The target was a RadC-like JAB domain-containing protein: MREELVAKRYLCAKIAGPLILEYYLLVSPLAEDLEIYGVKIVERRSGVAAIAPGLTTSGRKILHLIDLLSKGTVTPTSLADIVEDWL

The starting antibody Fv, numbered sequentially along each chain, was: VH: QVQLQQSGPRLVRPSQTLSLTCAISGDSISNSLASWSWIRQSPSRGLEWLGRTYLLSSWWNDYAVSVKSRITVNPDTSRNQFTLQLNSVTPEDTALYYCARAPDTKDEIGGPLDYWGQGTLVTVSS VL: QSALTQPASVSGSPGQSITISCTGTSSLPRFHKFLSWYQQHPDKAPKVLLYEVSKRASGVSSRFSGSKSGNTASLTISGLQAEDQADYHCSSSLSIFGYVFGGGTKLTVL

Structure prediction before any mutation:
Amino acid sequence: MREELVAKRYLCAKIAGPLILEYYLLVSPLAEDLEIYGVKIVERRSGVAAIAPGLTTSGRKILHLIDLLSKGTVTPTSLADIVEDWL
Amino acid sequence: QVQLQQSGPRLVRPSQTLSLTCAISGDSISNSLASWSWIRQSPSRGLEWLGRTYLLSSWWNDYAVSVKSRITVNPDTSRNQFTLQLNSVTPEDTALYYCARAPDTKDEIGGPLDYWGQGTLVTVSS
Amino acid sequence: QSALTQPASVSGSPGQSITISCTGTSSLPRFHKFLSWYQQHPDKAPKVLLYEVSKRASGVSSRFSGSKSGNTASLTISGLQAEDQADYHCSSSLSIFGYVFGGGTKLTVL
């Protein structure tokens, strides 16, 4: 399984220090000539992470999801619920 | 009929930035079912894809690992064009540079490169 | 170390059929579905001939056909003509990771 950092966001610097959110594309083999994609969110200061592997074989759809997740500054704790509604 | 017209300087000194422009007619840079790439060609490396830009919900970029630290590809929606910037060039960056379009589908990015610019030979030399 | 390997040159006579091979490594996950072929005449940009292994681009003669077996794709040109003399490149689309190109094959028509 491969990980590719595709987005990074800073959320708040004044109260508890910045949240540093990193959004990764996950790539796994599904068949000989097919890949399946997922997402991973890491908050770098706390080290809290969440993974949603194996969501779609569409590169376009997974990048659109990551774009929405990063623009909405979605945190690791929220990923599972958002993915469930997305599916 | 889609046409891609390239422009930019043909001689660049080492350590400077290579900058090229690709003007689009017959399609829109904002076409959400297309992606816009730069490719170069040299005798030693053949054809080499460098990077692209395309519109999802926002503008997105993909870059080849070999140039990722030095490359920027930007859309210019007001002029219907896109640019290549390659920083810190060396003589190894001497090549014939092409821009190209690929049609995409709702499910896939990176279709066949169906329209190409005319090519710009860029020499990196002191 | 190129992920796609092509012979450096091939030759044929007018009217004959020739085949150009493109062999991918086993680690190239999209080779089997998203392989394309490009023709390039001297001093010209490449032009797409085939995509998705065997589908012809608009306006491309049925003399050009594509196939694959295992990790090898093939471009076949039947009824060889003088204007077919060109360089031929295979390429695989790696989705969000871009494209990889073979080293190219020079076709000489004798």

All structures and changes in binding described here came from computation, not experiment.

Round 1 made heavy-chain S57L and S58Q in CDR-H2 and gave a predicted loss. Both serines had hydrogen-bonded to D67 on a target helix, and the backbone of heavy-chain S57 had also bonded to target K71. The variant could not be placed reliably, so blaming the missing hydroxyls was only an inference. The start remained the working design.

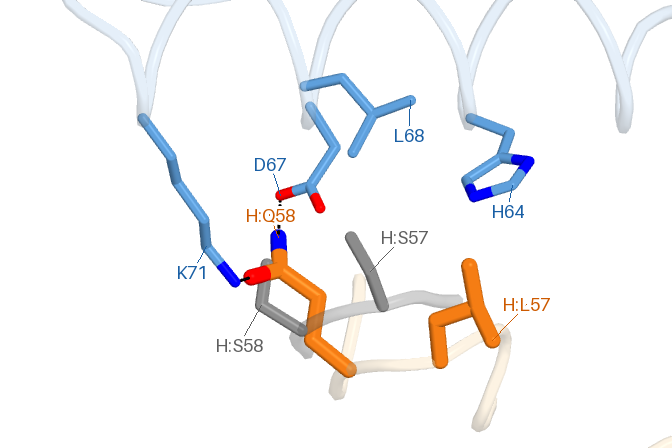
Heavy-chain S57L and S58Q are shown near target H64, D67 and K71, with old side chains gray, new ones orange and target residues blue. Here and below, any dashes link polar atoms that lie close in one sampled model; the discussion ignores those that don't recur across predictions.

Round 2 combined heavy-chain K106E with light-chain R30H and H32S, for a large predicted gain. In CDR-L1, H30 replaced the arginine's salt bridge to target E35 with a hydrogen bond and packing, while keeping a bond to target Y37. Light-chain S32 hydrogen-bonded to target D33, where histidine had only rested against it. In CDR-H3, position 106 still just grazed target R60 and K61, although reversing its charge may have eased repulsion. The contributions could not be separated, and all three mutations entered the working design.

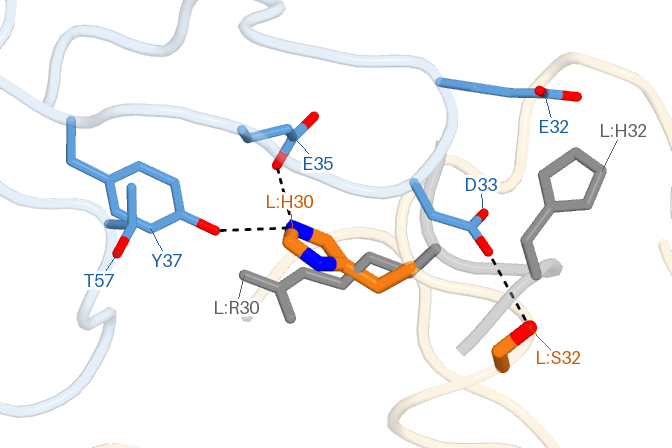
Light-chain R30H and H32S are shown with target D33, E35 and Y37.

In round 3, heavy-chain S57G and I109L with light-chain S95K ranked far worse. Glycine gave up the serine's contacts with target D67, while the new leucine lay against target R60 as isoleucine had. The lysine bonded to the backbone of target T57, but heavy-chain D107 lost its backbone bonds to target G59 and R60. The losses along the helix plausibly outweighed the additions.

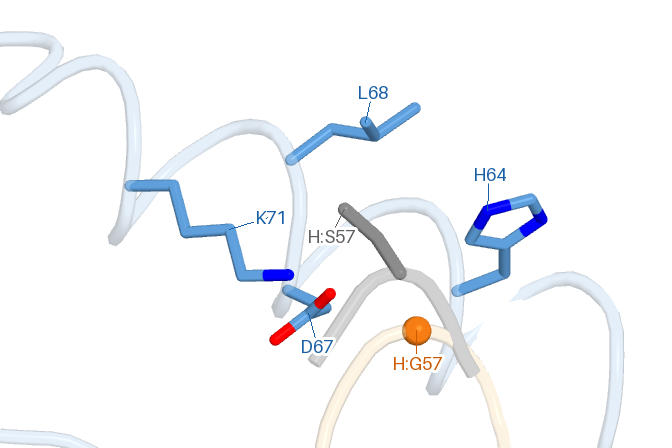
Heavy-chain S57G appears beside target D67 and K71.

Heavy-chain L33D and I109L, in round 4, were predicted to be strongly deleterious. Heavy-chain L33 in CDR-H1 had only brushed target R60, whereas I109 in CDR-H3 had packed against it. An aspartate might seem a natural partner for arginine, but no dependable model showed such a pairing or explained the loss.

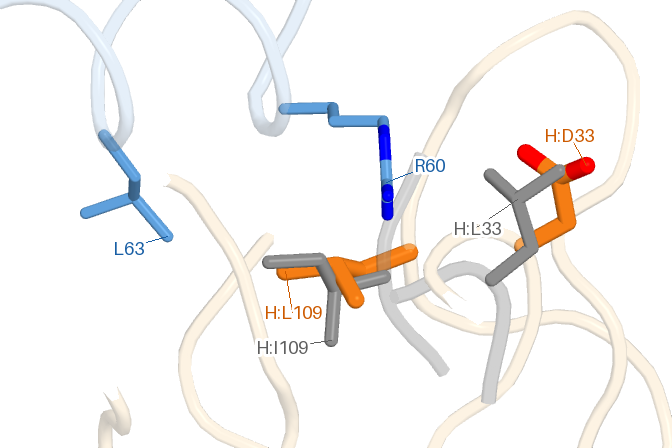
Heavy-chain L33D and I109L are drawn with target R60 and L63.

Round 5 tested heavy-chain Y54M and D107E, which together were predicted to be neutral. Methionine lost only a marginal contact with target L63. Glutamate preserved the backbone bonds to target S58, G59 and R60 and the salt bridge to target K61, probably because those depended on main chain and charge more than on side-chain length. Neither mutation was kept.

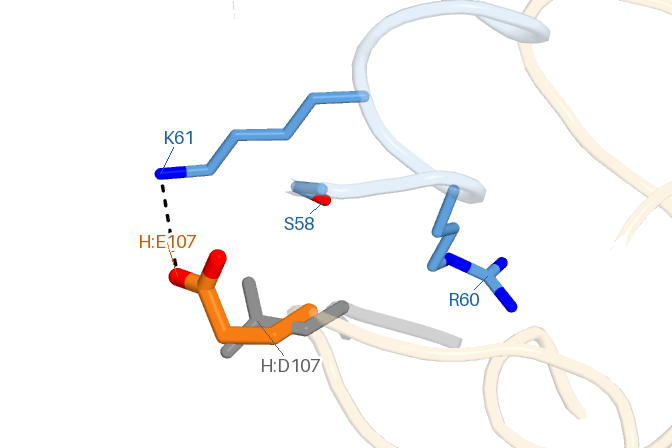
Heavy-chain D107E is shown with target S58, R60 and K61.

Round 6 paired heavy-chain T105S with light-chain F34Y and ranked worse. The first site stayed at the fringe of target R60, and the second had no consistent target contact before or after. Elsewhere, light-chain H30 lost its hydrogen bond to target E35 and light-chain F97 left target L63, suggesting an indirect effect on loop shape.

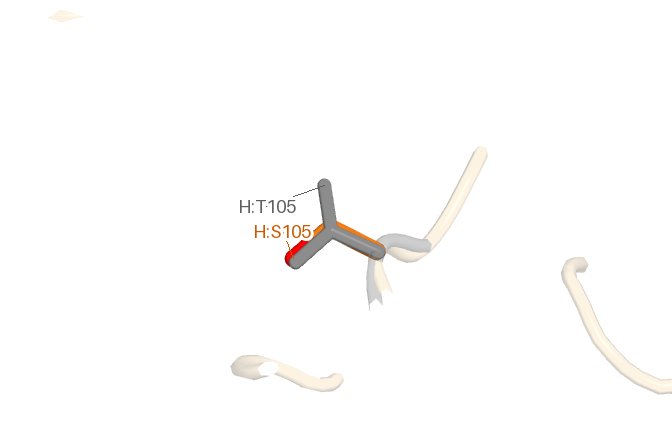
Heavy-chain T105S is shown with no target residue close enough to draw.

With heavy-chain T105N and light-chain P29V, round 7 produced a large predicted loss. The threonine had scarcely reached target R60, while the proline had lain against target E35. Proline restricts the backbone, so its removal may have loosened CDR-L1, but the modelled complex was too uncertain to tell.

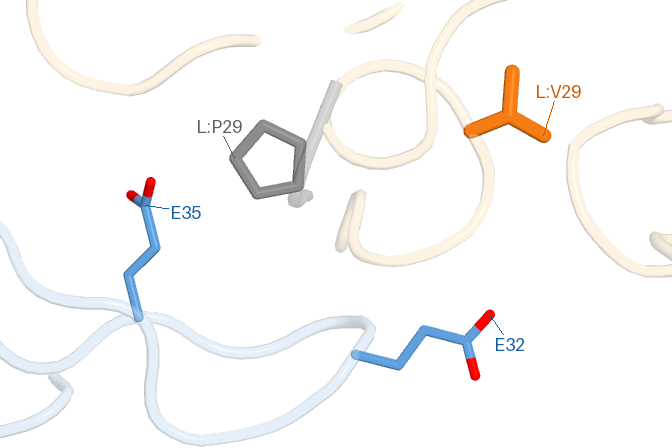
Light-chain P29V, overlaid on the earlier design's pose, appears near target E32 and E35.

Round 8 introduced heavy-chain S57T, E108D and I109L and ranked far worse. The serine had bonded to target D67 and K71, the glutamate had skimmed target residues 57 to 60, and the isoleucine had leaned on target R60. The new contacts were unresolved. Every variant carrying I109L fared badly, though that mutation was never tested alone.

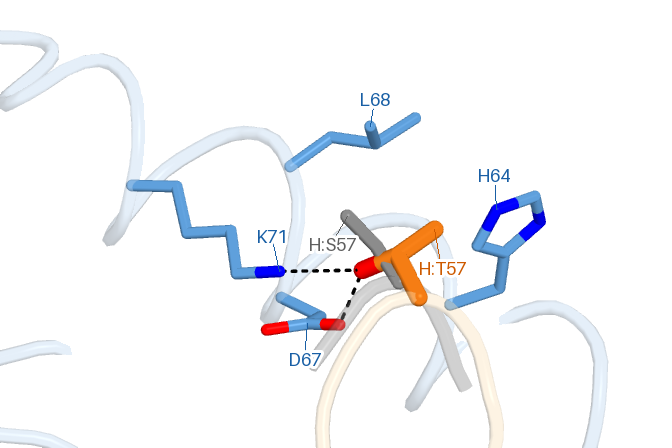
Heavy-chain S57T is drawn beside target H64, D67 and K71.

Heavy-chain L56Y and light-chain F97M followed in round 9, with a large predicted loss. The leucine had packed against target R60, L63 and H64, and the CDR-L3 phenylalanine against target E4, V6, L25 and L63. Tyrosine may have crowded the helix, or methionine may have covered less than the flat ring, but no trustworthy structure supported either idea.

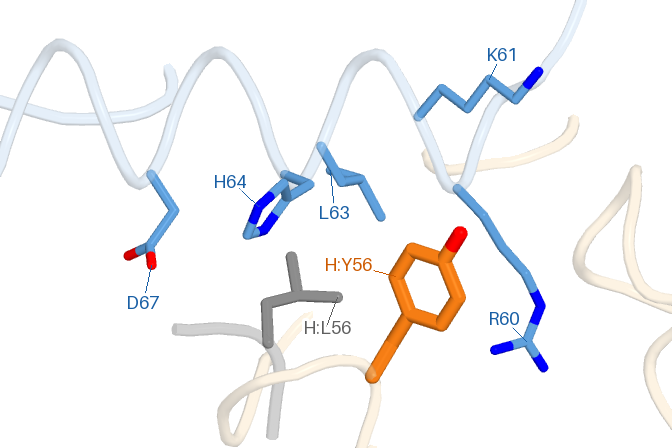
Heavy-chain L56Y is shown among target R60, L63 and H64.

In round 10, heavy-chain S57D, W60S and E108L were predicted to be strongly deleterious. Heavy-chain S57 and W60 had both packed against and bonded to target D67, whereas E108 was peripheral. The variant's placement was uncertain, but putting an acid beside that aspartate and removing a large ring were both plausible costs.

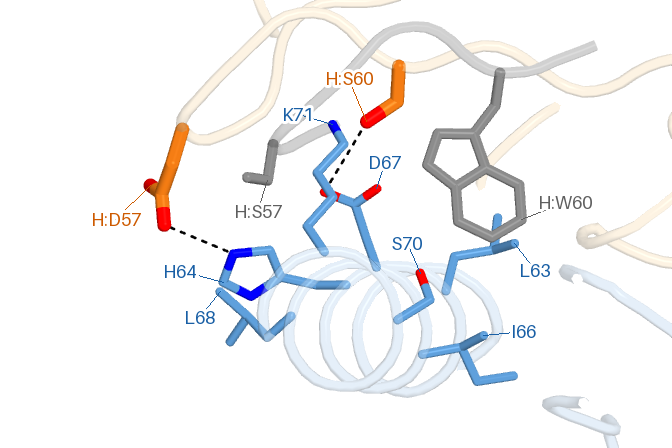
Heavy-chain W60S and S57D appear with target I66, D67, S70 and K71.

Round 11 brought heavy-chain L55R and S58R together with light-chain P29Y and ranked far worse. The original residues had, respectively, grazed target R60, bonded to target D67 and rested on target E35. Added positive charge near the helix's basic residues may have hurt, although no clear binding arrangement emerged.

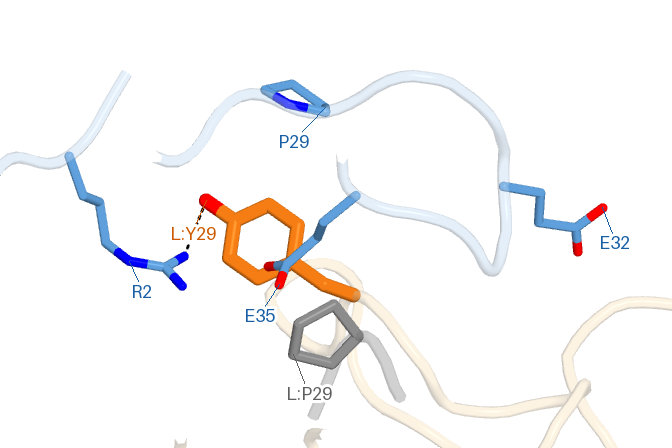
Light-chain P29Y is shown near target E32 and E35.

Round 12 tried heavy-chain S57T with light-chain H30R and S93L, and the result was a predicted loss. Threonine still bonded to target D67 but no longer to K71. Arginine recovered the salt bridge to target E35 at the expense of histidine's packing, while light-chain position 93 remained without a stable contact. The restored salt bridge was evidently not enough to offset the other changes.

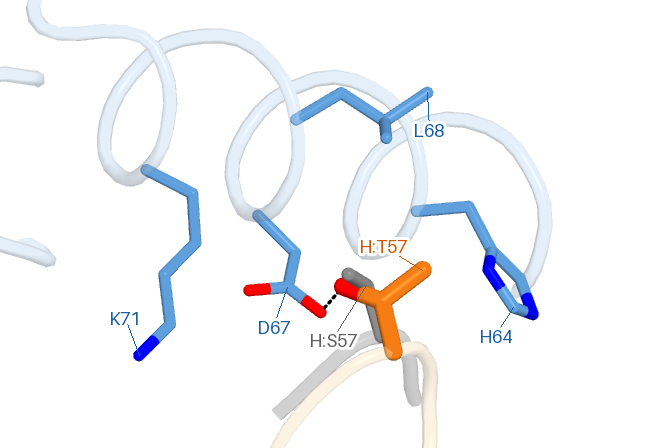
Heavy-chain S57T appears with target H64, D67, L68 and K71.

Heavy-chain D107P and E108R plus light-chain H30Y gave a large predicted loss in round 13. The backbone of heavy-chain D107 had bonded to target S58, G59 and R60, and the histidine to target E35 and Y37. Proline lacks an amide hydrogen and could have disrupted the backbone network, but the variant's geometry was too doubtful to assign blame.

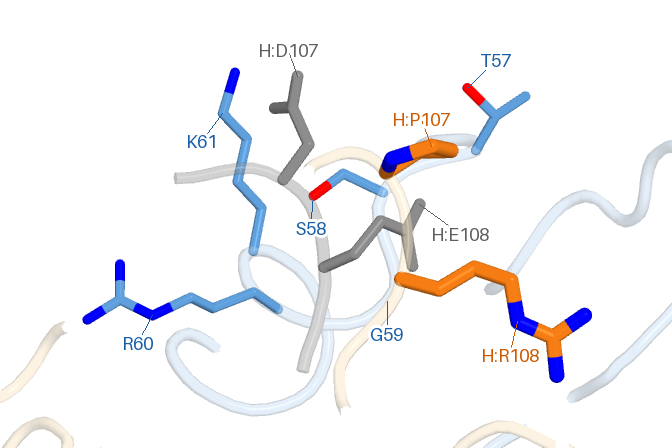
Heavy-chain D107P and E108R, overlaid on the earlier design's pose, are shown along target T57 to K61.

In round 14, light-chain F31Y and I96M ranked worse. Either aromatic residue only brushed target D33. Methionine kept the isoleucine's contacts with target L25, G59 and L63 but exchanged Y37 for I62. A branched, less flexible side chain may have fitted this hydrophobic patch better.

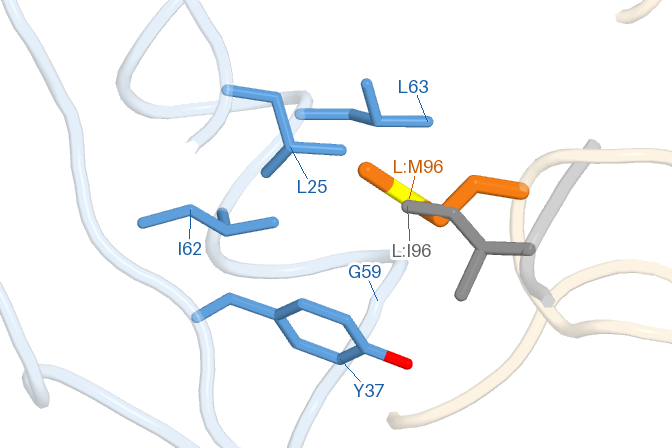
Light-chain I96M is drawn among target L25, Y37, I62 and L63.

Round 15 combined heavy-chain S58R and E108T with light-chain I96V and was predicted to be strongly deleterious. Arginine formed a salt bridge to target D67, but heavy-chain S57 and W60 lost hydrogen bonds to that residue. Valine reached only target L25, giving up Y37, G59 and L63, and the threonine was peripheral. An underfilled patch and a disturbed CDR-H2 were both possible causes.

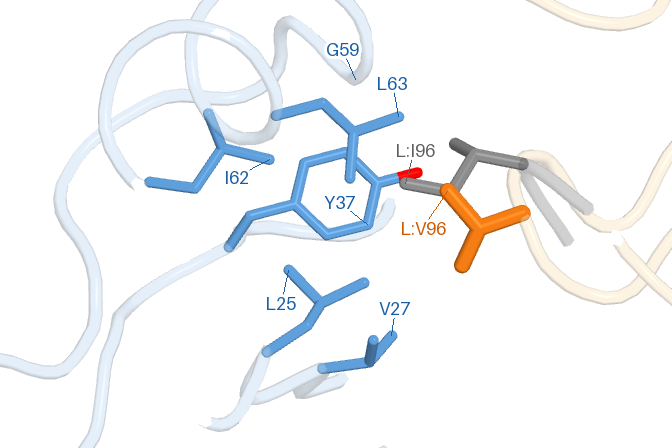
Light-chain I96V is shown with target L25, Y37, G59 and L63.

Heavy-chain E106D with light-chain P29Y and S32N ranked far worse in round 16. The glutamate had made only glancing contacts, while the proline had met target E35 and the serine had bonded to target D33. Larger residues may have displaced CDR-L1 from these acids, though the complex could not be modelled with confidence.

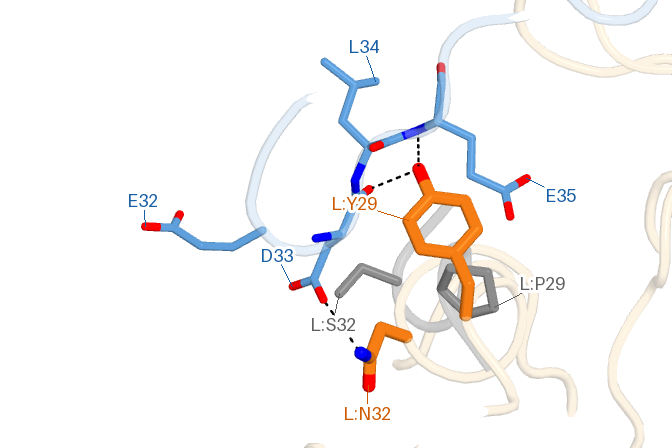
Light-chain P29Y and S32N appear beside target E32, D33 and E35.

Round 17 made heavy-chain L33I and S58L and was predicted to be strongly beneficial. Heavy-chain L58 lost the serine's side-chain bond to target D67 but kept the backbone bond and added packing against target S70 and K71. Heavy-chain W60 traded target V6 for S70, while heavy-chain I33, like the leucine before it, hardly reached target R60. Broader packing along the helix was a reasonable explanation, although neither mutation was isolated. Both joined the working design.

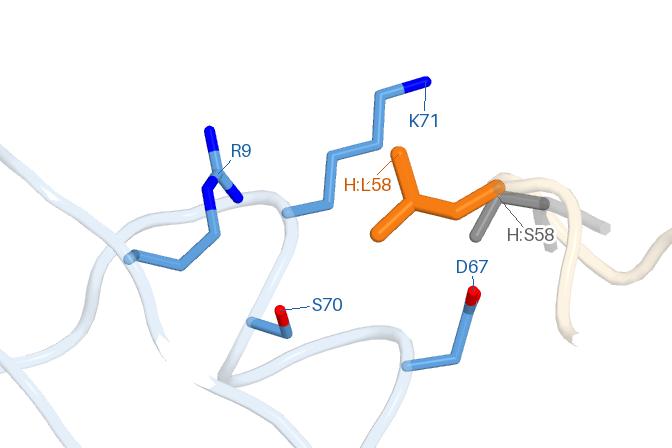
Heavy-chain S58L is shown with target R9, D67, S70 and K71.

The best design carried heavy-chain L33I, S58L and K106E with light-chain R30H and H32S, and it ranked far better than the start: VH: QVQLQQSGPRLVRPSQTLSLTCAISGDSISNSIASWSWIRQSPSRGLEWLGRTYLLSLWWNDYAVSVKSRITVNPDTSRNQFTLQLNSVTPEDTALYYCARAPDTEDEIGGPLDYWGQGTLVTVSS VL: QSALTQPASVSGSPGQSITISCTGTSSLPHFSKFLSWYQQHPDKAPKVLLYEVSKRASGVSSRFSGSKSGNTASLTISGLQAEDQADYHCSSSLSIFGYVFGGGTKLTVL

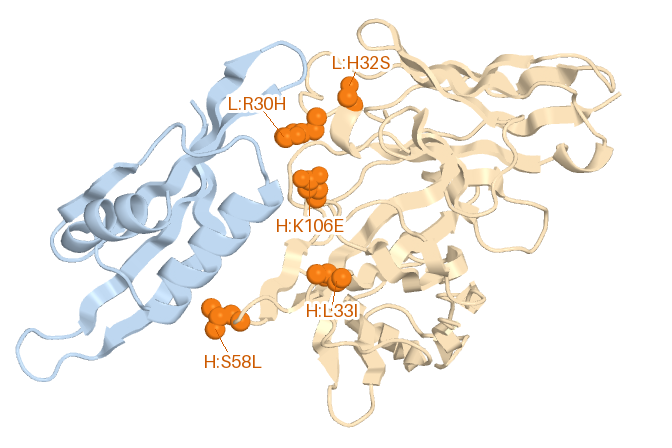
The final complex is shown with the target pale blue, the binder pale orange and side chains that differ from the start as orange spheres.

In this confidently modelled interface, the heavy chain followed the target helix. The predictions favored hydrophobic heavy-chain L56, L58 and W60 around a small, hydrogen-bonding S57, all meeting target D67. Near the start of the helix, they favored the backbone bonds of heavy-chain D107, where glutamate was also tolerated, and the packing of heavy-chain I109 against target R60 and L63. Acidic residues appeared to suit this basic stretch, with heavy-chain D104 pairing with target R60 and heavy-chain E106 nearby.

On the light chain, the predictions favored branched I96 and aromatic F97 over target L25 and L63, rigid P29 against target E35, H30 bonding to target E35 and Y37, and small, polar S32 at target D33. They disfavored variants that replaced light-chain P29, I96 or F97, changed heavy-chain S57 or I109, shrank heavy-chain W60, or put arginine at heavy-chain 58 or proline at heavy-chain 107. Because the mutations came in groups, these preferences applied more firmly to the combinations than to any single residue.